# A minibinder against an Enterococcus columbae LprI-like protein

The surface covered by the binder was a mostly helical face of the lysozyme inhibitor LprI-like N-terminal domain-containing protein from Enterococcus columbae. Aliphatic and aromatic side chains lay there among polar and charged ones.

Target sequence: MDLLQAADAEYQQWDQLLNQIYTSLMQLLPTDKAQQLKQEEINWINEKENKANAIYNQQNNGSLNRLEAMNSRISSTKERCYALIQQYM

Starting 92-residue minibinder: MEDDEERAYFVAVLKVLKRMRKIEKLSDEKKNELIDAFYEEAEESGLLEEFEELVDEDDDLATIVVKGLRFFAKVDFGKFLYFFRKLEKALQ

Predicted complex (target, then binder):
């Protein structure tokens, strides 16, 4: 398995874990807090993808840019897991 | 690997998260029993200062139970399993 395939698999695992945390919190929280979390998550997704896309769109279009963009998604997703736990648990 | 350990930690935290409503409904006696066990184990392990830094003075008892489980999930997964099973028995 090449480095990009490994990074994509790792990202999928972290993304799945984050989605389970998010879904559990949406069910746990009162309606007003759940709406705040939903908007925060939409904003966070946009920020994560904007950061990754900036890395991907650098002039050298080799697989290194794709790998570094995926590593950015992994790092952002781990950080979000920590942030949700810190804030809501 | 560090990444595998991080994922195991978050899997443990997710197990706790799914029980949070049931933890809130435990009697104060059962919550205090778990909390006392956390403090005793943290002290015996030389981790009392670290555990006390996690607990805020205005935390309710349910919050402290959750923080204790999260603490041990991070520092000693075997102790997390022990306390999580103790929690599940209390929830029956």
């Amino acid at each position: 398995m090449d480095l990009l395939q490994a990074a994509d698999a790792e990202y999928q695992q972290w993304d799945q874990l984050l989605n389970q945390i998010y879904t559990s919190l949406m069910q746990l929280l009162p309606t007003d807090k759940a709406q705040q979390l939903k908007q925060e998550e939409i904003n966070w997704i946009n920020e994560k993808e904007n950061k990754a896309n900036a890395i991907y769109n650098q002039q050298n279009n080799g697989s290194l840019n794709r790998l570094e963009a995926m590593n950015s998604r992994i790092s952002s997703t781990k950080e979000r897991c920590y942030a949700l736990i810190q804030q809501y648990m | 690997m560090e990444d595998d350990e991080e994922r195991a930690y978050f899997v443990a935290v997710l197990k706790v998260l799914k029980r949070m409503r049931k933890i809130e409904k435990l009697s104060d006696e059962k919550k205090n029993e778990l909390i006392d066990a956390f403090y005793e184990e943290a002290e015996e392990s030389g981790l009392l200062e670290e555990f006390e830094e996690l607990v805020d003075e205005d935390d309710d008892l349910a919050t402290i139970v959750v923080k204790g489980l999260r603490f041990f999930a991070k520092v000693d997964f075997g102790k997390f399993l022990y306390f999580f099973r103790k929690l599940e028995k209390a929830l029956q």

All structures and binding changes described here were predicted by computation, not observed in experiments. A script chose the mutations and made each mutant from the current lead, meaning the best binder design up to that point.

## Helix 1 and the helix 4 contact

The first mutant combined tyrosine 9 to valine with arginine 21 to glutamine, both in binder helix 1. Tyr9 had only grazed target Tyr82, while Arg21 had hydrogen-bonded to the backbone of target Gln27 and Leu28 and rested against the latter. The mutations were predicted to compromise affinity severely. No reliable bound arrangement emerged, so contacts could not explain the loss, and this pair alone could not show which mutation was responsible.

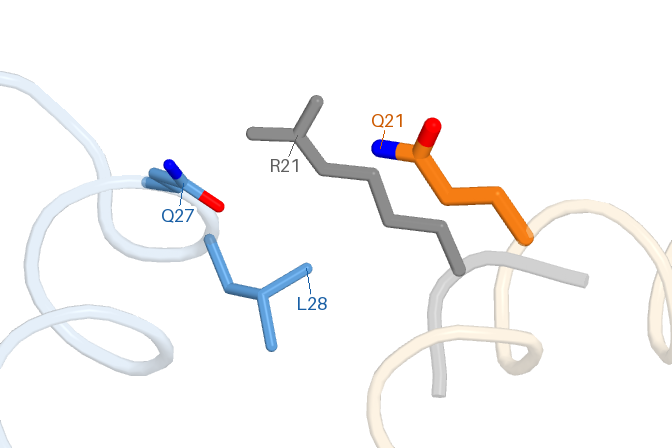
Arginine 21 to glutamine beside target Gln27 and Leu28, with the old side chain gray, the new one orange and target residues blue. Only one of the repeated predictions is pictured each time, with dashes for its possible hydrogen bonds; a bond that most other predictions lack is treated as absent in the text.

Aspartate 3 to histidine altered the start of helix 1, where Asp3 had formed a salt bridge with target Lys78 but sat near the like charge of target Glu10. Following this mutation, the binder was expected to bind about as tightly as the current lead. His3 hydrogen-bonded to target Glu10, and relief of the repulsion may have offset the lost salt bridge. The mutation was not kept.

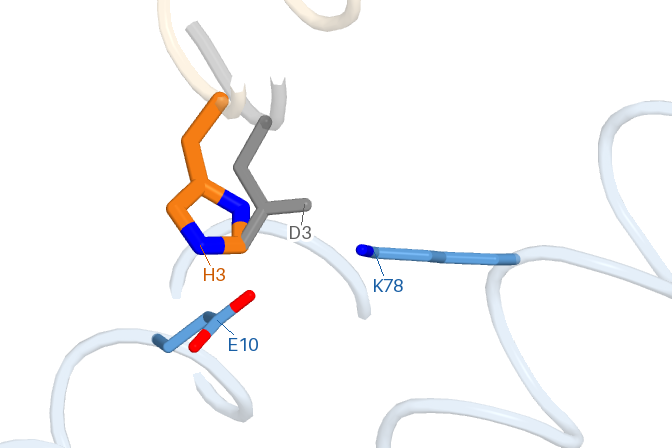
Aspartate 3 to histidine, with target Glu10 and Lys78.

Arginine 70 to tryptophan replaced a helix 4 residue that had lain against target Ile85 and Met89. Our calculations indicated that it was neutral toward complex formation, and the lead stood. Trp70 touched both residues, apparently an adequate substitute, although binder Val13 and Val16 lost target Met89 and binder Leu17 lost target Leu25.

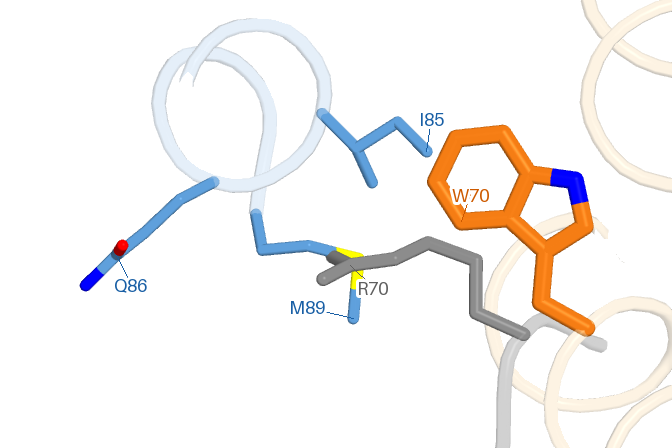
Arginine 70 to tryptophan, with target Ile85, Gln86 and Met89.

Phenylalanine 10 to valine came with leucine 14 to glutamine, in the middle of helix 1. Phe10 had nestled among target Trp14, Leu17, Cys81, Tyr82 and Ile85, and Leu14 had met target Gln20 and Ile21. The call for this pair was that predicted binding was flat, and neither was kept. Both new residues retained those partners, which suggested that position 10 did not need a ring. Among smaller shifts, binder Tyr9 gained contact with target Tyr82 as binder Glu6 lost its hydrogen bond to it.

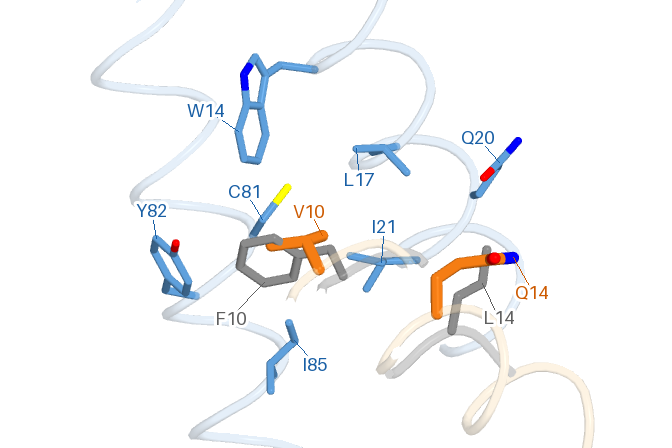
Phenylalanine 10 to valine and leucine 14 to glutamine, with target Trp14, Leu17, Gln20, Ile21, Cys81, Tyr82 and Ile85.

Arginine 70 to tyrosine returned to the helix 4 contact with target Ile85 and Met89. The mutation compromised computed affinity. Tyr70 reached only Met89, while binder Val16 and Met20 lost that residue and binder Leu17 lost target Leu25. Since tryptophan had been tolerated, thinner packing around this patch seemed a likelier cause than the missing charge.

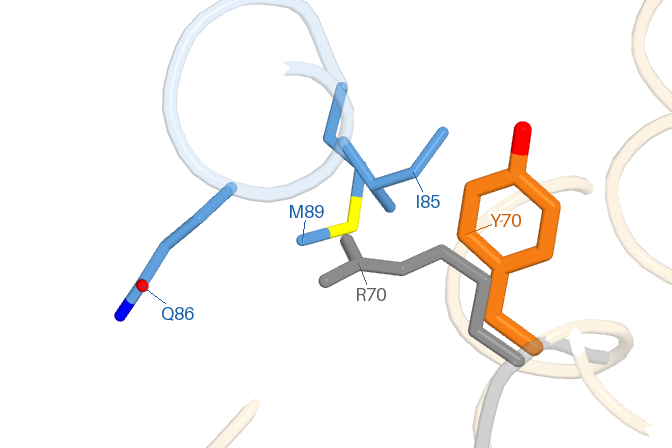
Arginine 70 to tyrosine, with target Ile85, Gln86 and Met89.

Phenylalanine 10 to leucine was paired with arginine 19 to leucine. Phe10 had occupied the hydrophobic patch around target Trp14 and Tyr82, whereas Arg19, also in helix 1, had no lasting target contact. Following these mutations, the binder was predicted to bind more tightly, and this mutant became the current lead. Leu10 kept target Trp14, Leu17, Cys81 and Tyr82 but released Ile85, and Leu19 stayed off the interface. Binder Tyr9 settled against target Tyr82, which lost its hydrogen bond from binder Glu6. Leucine may have fitted the patch better than a rigid ring, though this mutant could not separate the two mutations.

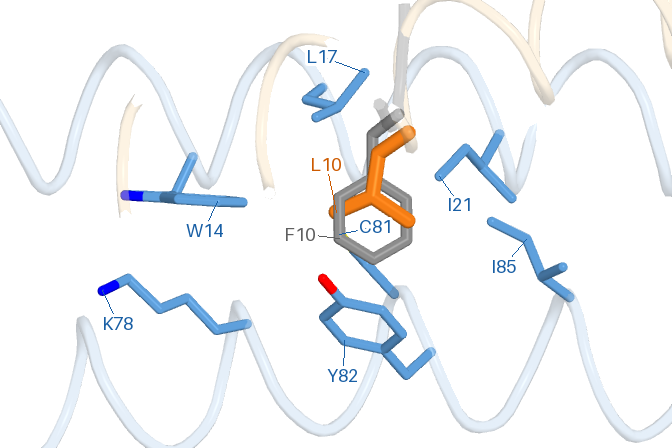
Phenylalanine 10 to leucine, with target residues including Trp14, Leu17, Cys81, Tyr82 and Ile85.

## Around target Leu28 and Met89

Arginine 21 to glutamine was next combined with arginine 70 to glutamate. In the current lead, Arg21 had hydrogen-bonded to the backbone of target Gln27 and leaned on target Leu28, and Arg70 had touched target Met89. Our calculations indicated that the pair disfavored complex formation. Glu70 still met Met89, but Gln21 held no steady contact, and binder Leu17 lost target Ile21 and Ser24. Glutamine was perhaps too short to replace arginine, although the charge reversal could also have contributed.

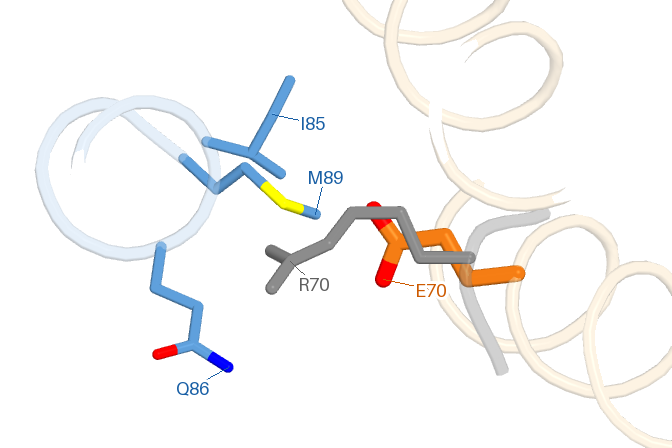
Arginine 70 to glutamate, with target Ile85, Gln86 and Met89.

Leucine 17 to isoleucine reshaped a helix 1 side chain that had spanned target Ile21, Ser24, Leu25 and Met89. The call here was that modelled binding was down. Ile17 retained only Met89, which binder Met20 no longer reached. Isoleucine has the same volume as leucine but branches nearer the backbone, so shape was the probable cause.

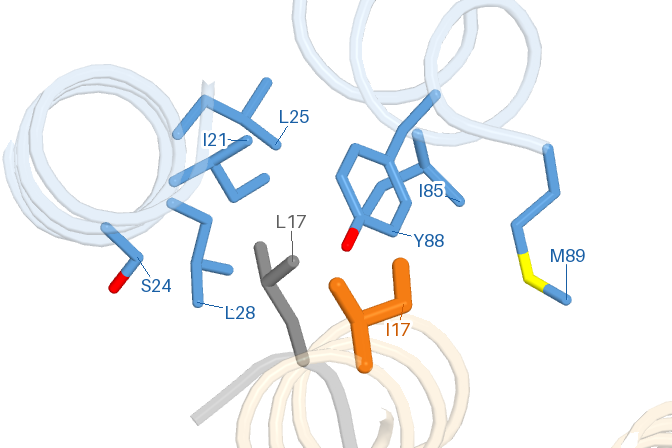
Leucine 17 to isoleucine, with target residues including Ile21, Ser24, Leu25 and Met89.

Leucine 17 to methionine put an unbranched chain where leucine had touched those same four target residues. The mutation was predicted to compromise affinity. Met17 likewise kept only target Met89, and binder Tyr9, Leu10 and Met20 each lost a contact. Hydrophobic character and flexibility apparently could not replace the forked tip of leucine.

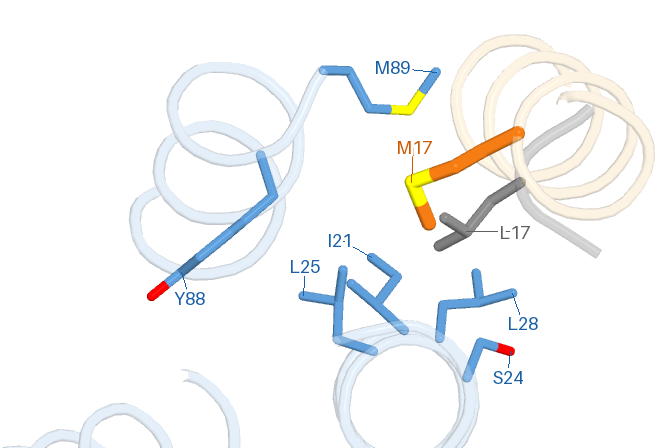
Leucine 17 to methionine, with target residues including Ile21, Ser24, Leu25 and Met89.

## Along the binding face of helix 1

Arginine 7 to glutamine came with leucine 14 to phenylalanine. Arg7 had lain along target Gln13 and Trp14, and Leu14 against target Gln20 and Ile21. Following these mutations, the binder was expected to bind far less tightly. It could not be placed on the target with confidence. Crowding by the larger ring at position 14 was one possibility, but neither mutation was tested alone.

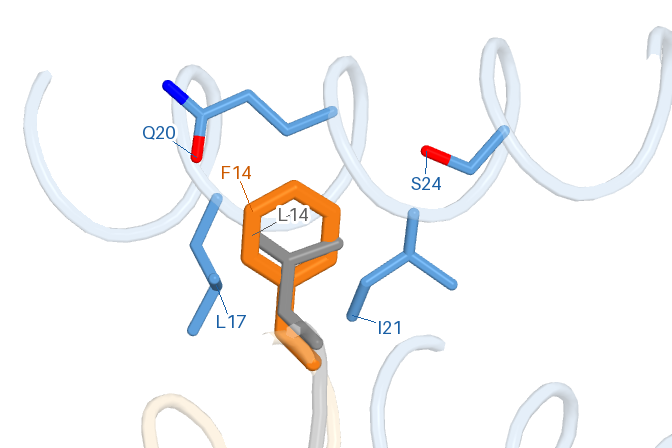
Leucine 14 to phenylalanine, with target Leu17, Gln20, Ile21 and Ser24.

Tyrosine 9 to valine was then made alone, replacing a ring that by now rested on target Tyr82. Our calculations indicated that it strongly disfavored complex formation. Val9 made no stable target contact, binder Leu10 lost target Cys81, and binder Leu17 lost target Ile21 and Ser24, despite a few gains near the start of the helix. The tyrosine probably helped seat the whole helix, and its removal may also have accounted for the first mutant's result.

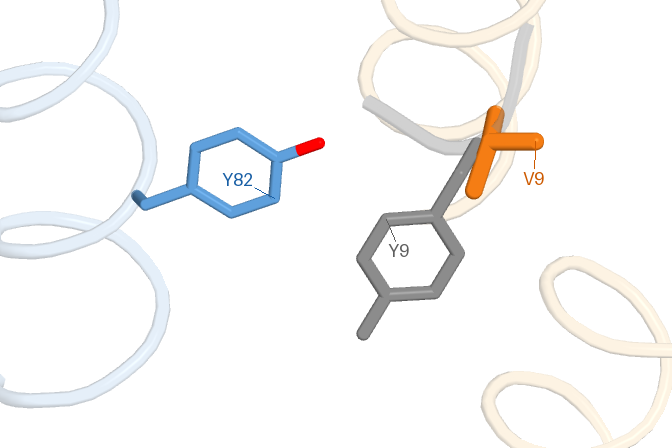
Tyrosine 9 to valine, with target Tyr82.

Arginine 7 to phenylalanine exchanged the charged side chain lying on target Gln13 and Trp14 for an aromatic one. The call was that predicted binding was up, and the mutant became the current lead. Phe7 kept both contacts and added target Leu17. Arginine had formed no salt bridge here, so a flat, nonpolar ring likely covered the tryptophan and leucine better, without the cost of partly burying a charge.

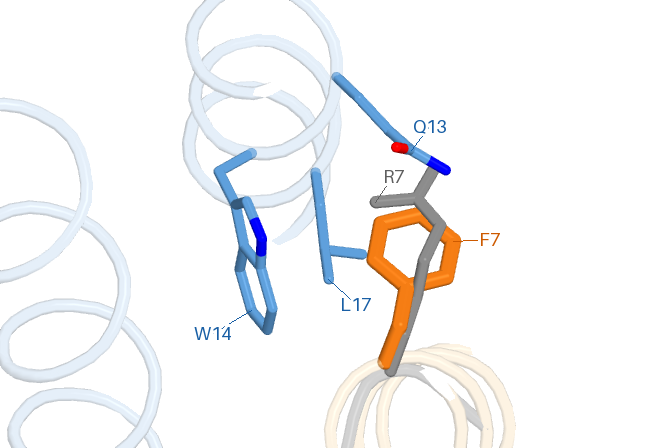
Arginine 7 to phenylalanine, with target Gln13, Trp14 and Leu17.

Leucine 17 to phenylalanine brought an aromatic ring to the binder position that had contacted target Ile21, Ser24, Leu25 and Met89. The mutation sharply compromised computed affinity. Phe17 touched target Leu25, Leu28 and Met89, having left Ile21 and Ser24, and binder Tyr9 came away from target Tyr82. The ring seemed too bulky for the space leucine had filled.

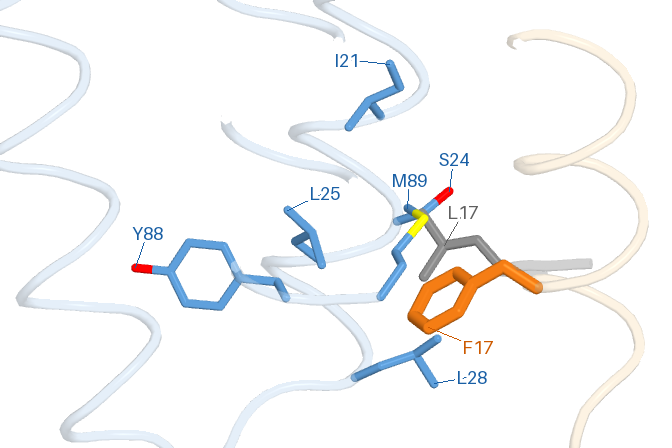
Leucine 17 to phenylalanine, with target residues including Ile21, Ser24, Leu25, Leu28 and Met89.

Leucine 10 to phenylalanine restored the starting residue where leucine had met target Trp14, Leu17, Cys81 and Tyr82. Following this reversal, the binder was predicted to bind less tightly. Phe10 regained target Ile85, and binder Glu6 recovered contacts with target Trp14, Lys78 and Tyr82, but binder Tyr9 lost Tyr82. More contacts therefore did not mean a better design. The result supported a role for Leu10 in the earlier paired gain, perhaps through a closer fit that left room for Tyr9.

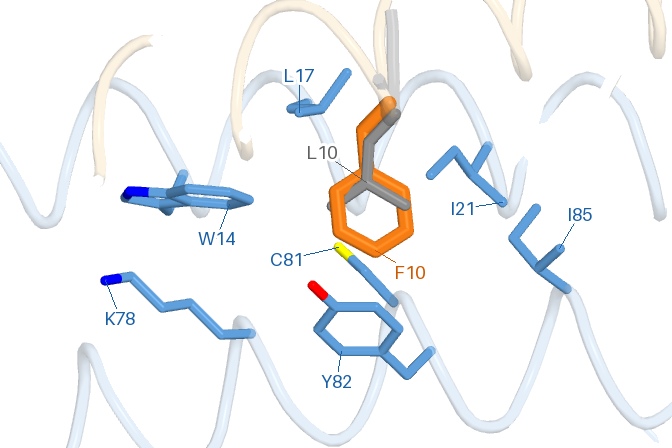
Leucine 10 to phenylalanine, with target residues including Trp14, Leu17, Lys78, Tyr82 and Ile85.

Valine 13 to alanine shortened a side chain that had touched target Ile85 and Met89. Our calculations indicated a neutral effect on complex formation, so valine stayed. Ala13 kept only Ile85, and binder Glu6 gained a salt bridge with target Lys78. Either the lost contact mattered little or the salt bridge made up for it.

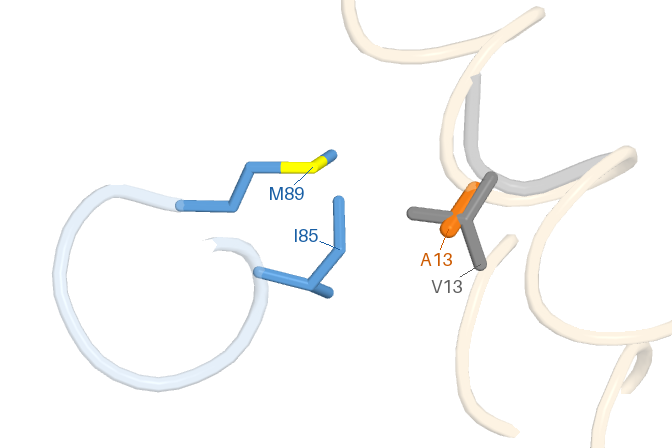
Valine 13 to alanine, with target Ile85 and Met89.

## Helices 4 and 5, beyond the contact surface

Phenylalanine 77 to alanine removed a helix 5 ring that had made no persistent contact with the target. The call was that computed binding was up, and this mutant became the current lead. Ala77 did not engage the target either, and the contacts offered no explanation. An effect on how the binder's own helices packed was conceivable.

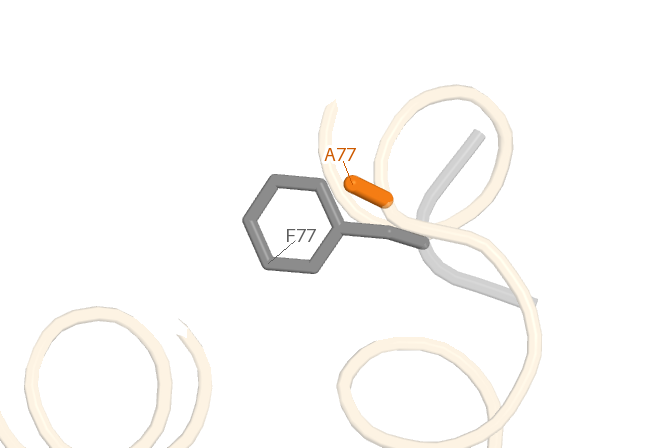
Phenylalanine 77 to alanine, with no target residue near enough to draw.

Lysine 74 to leucine changed a helix 4 residue that also lacked a steady target partner. The mutation was predicted to leave affinity about the same and was not kept. Leu74 remained off the interface, which probably explained the small effect, although binder Glu6 gained a hydrogen bond to target Tyr82.

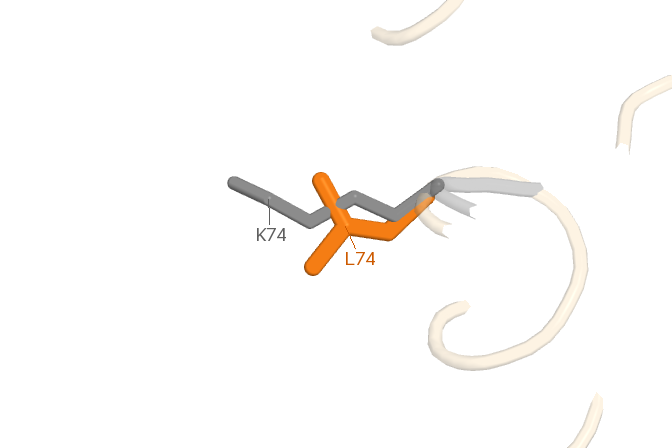
Lysine 74 to leucine, with no target residue close enough to show.

## Around target Tyr82 and Ile85

Leucine 10 to glutamine placed a polar side chain of similar size where leucine had touched target Trp14, Leu17, Cys81 and Tyr82. Following this mutation, the binder was expected to bind much less tightly. No dependable complex was obtained. Valine, leucine and phenylalanine had all been accommodated here, so the likely problem was burying an amide in a largely nonpolar patch.

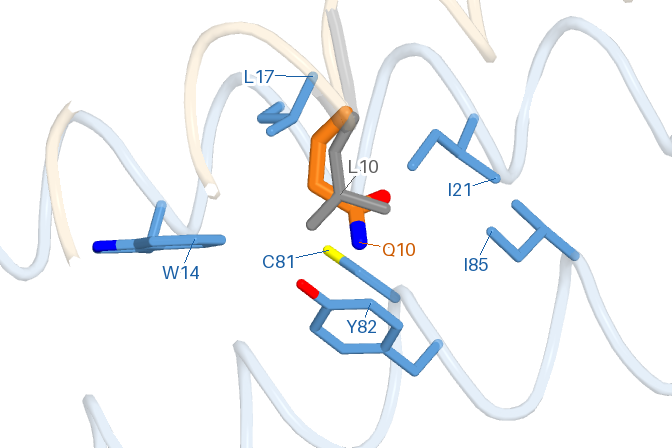
Leucine 10 to glutamine, laid onto the earlier design's pose, with target Trp14, Leu17, Ile21, Cys81, Tyr82 and Ile85.

Valine 13 to isoleucine lengthened the side chain facing target Ile85 and Met89. Our calculations indicated that it was neutral toward complex formation, and the lead was unchanged. Ile13 met the same two residues. Together with the alanine mutant, this suggested a position tolerant of small and medium nonpolar side chains.

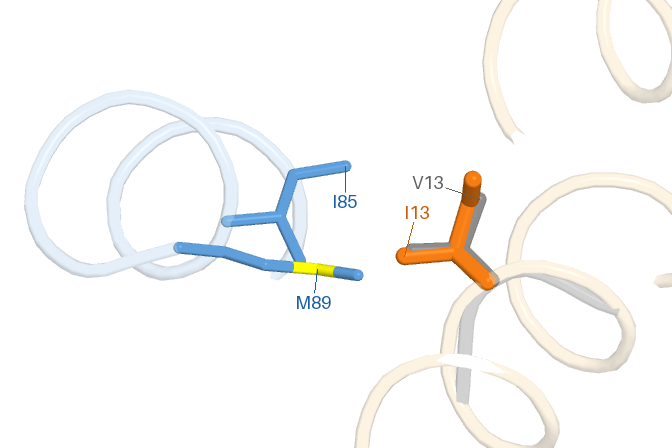
Valine 13 to isoleucine, with target Ile85 and Met89.

## The whole interface

The best design carried four mutations: arginine 7 to phenylalanine, phenylalanine 10 to leucine, arginine 19 to leucine and phenylalanine 77 to alanine. Its predicted binding was far better than that of the starting design, and its interface was modelled with confidence.

Final sequence: MEDDEEFAYLVAVLKVLKLMRKIEKLSDEKKNELIDAFYEEAEESGLLEEFEELVDEDDDLATIVVKGLRFFAKVDAGKFLYFFRKLEKALQ

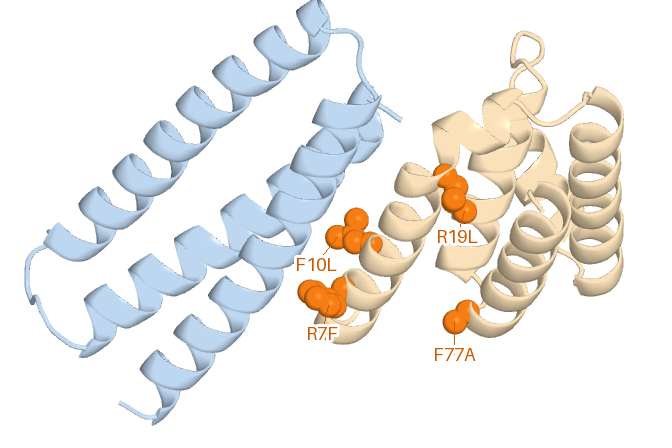
The final complex, with the target pale blue, the binder pale orange and the side chains that differ from the start as orange spheres.

The predictions favored a binder that laid one largely hydrophobic helix across the target, from target Trp14 and Tyr82 to Leu28 and Met89. They preferred phenylalanine to arginine at binder position 7, over target Gln13, Trp14 and Leu17, and tyrosine to valine at position 9, against target Tyr82. Leucine was the best residue tried both at position 10, in the patch around target Cys81, and at position 17, where it alone reached target Ile21 and Ser24.

Binder Leu14, Val16, Met20 and Arg21 extended the contact surface, though none was mutated alone. Position 13 accepted alanine, valine or isoleucine, position 3 accepted histidine, and position 70 accepted tryptophan but fared worse with tyrosine. Ala77 was favored for reasons the interface did not reveal.

The predictions argued most strongly against valine at binder position 9, polar glutamine at 10 and a bulky ring at 17, where even isoleucine and methionine fell short. They also disfavored Gln7 together with Phe14, by a wide margin, and Gln21 together with Glu70. Overall, they favored nonpolar side chains shaped to each patch over added bulk or extra contacts.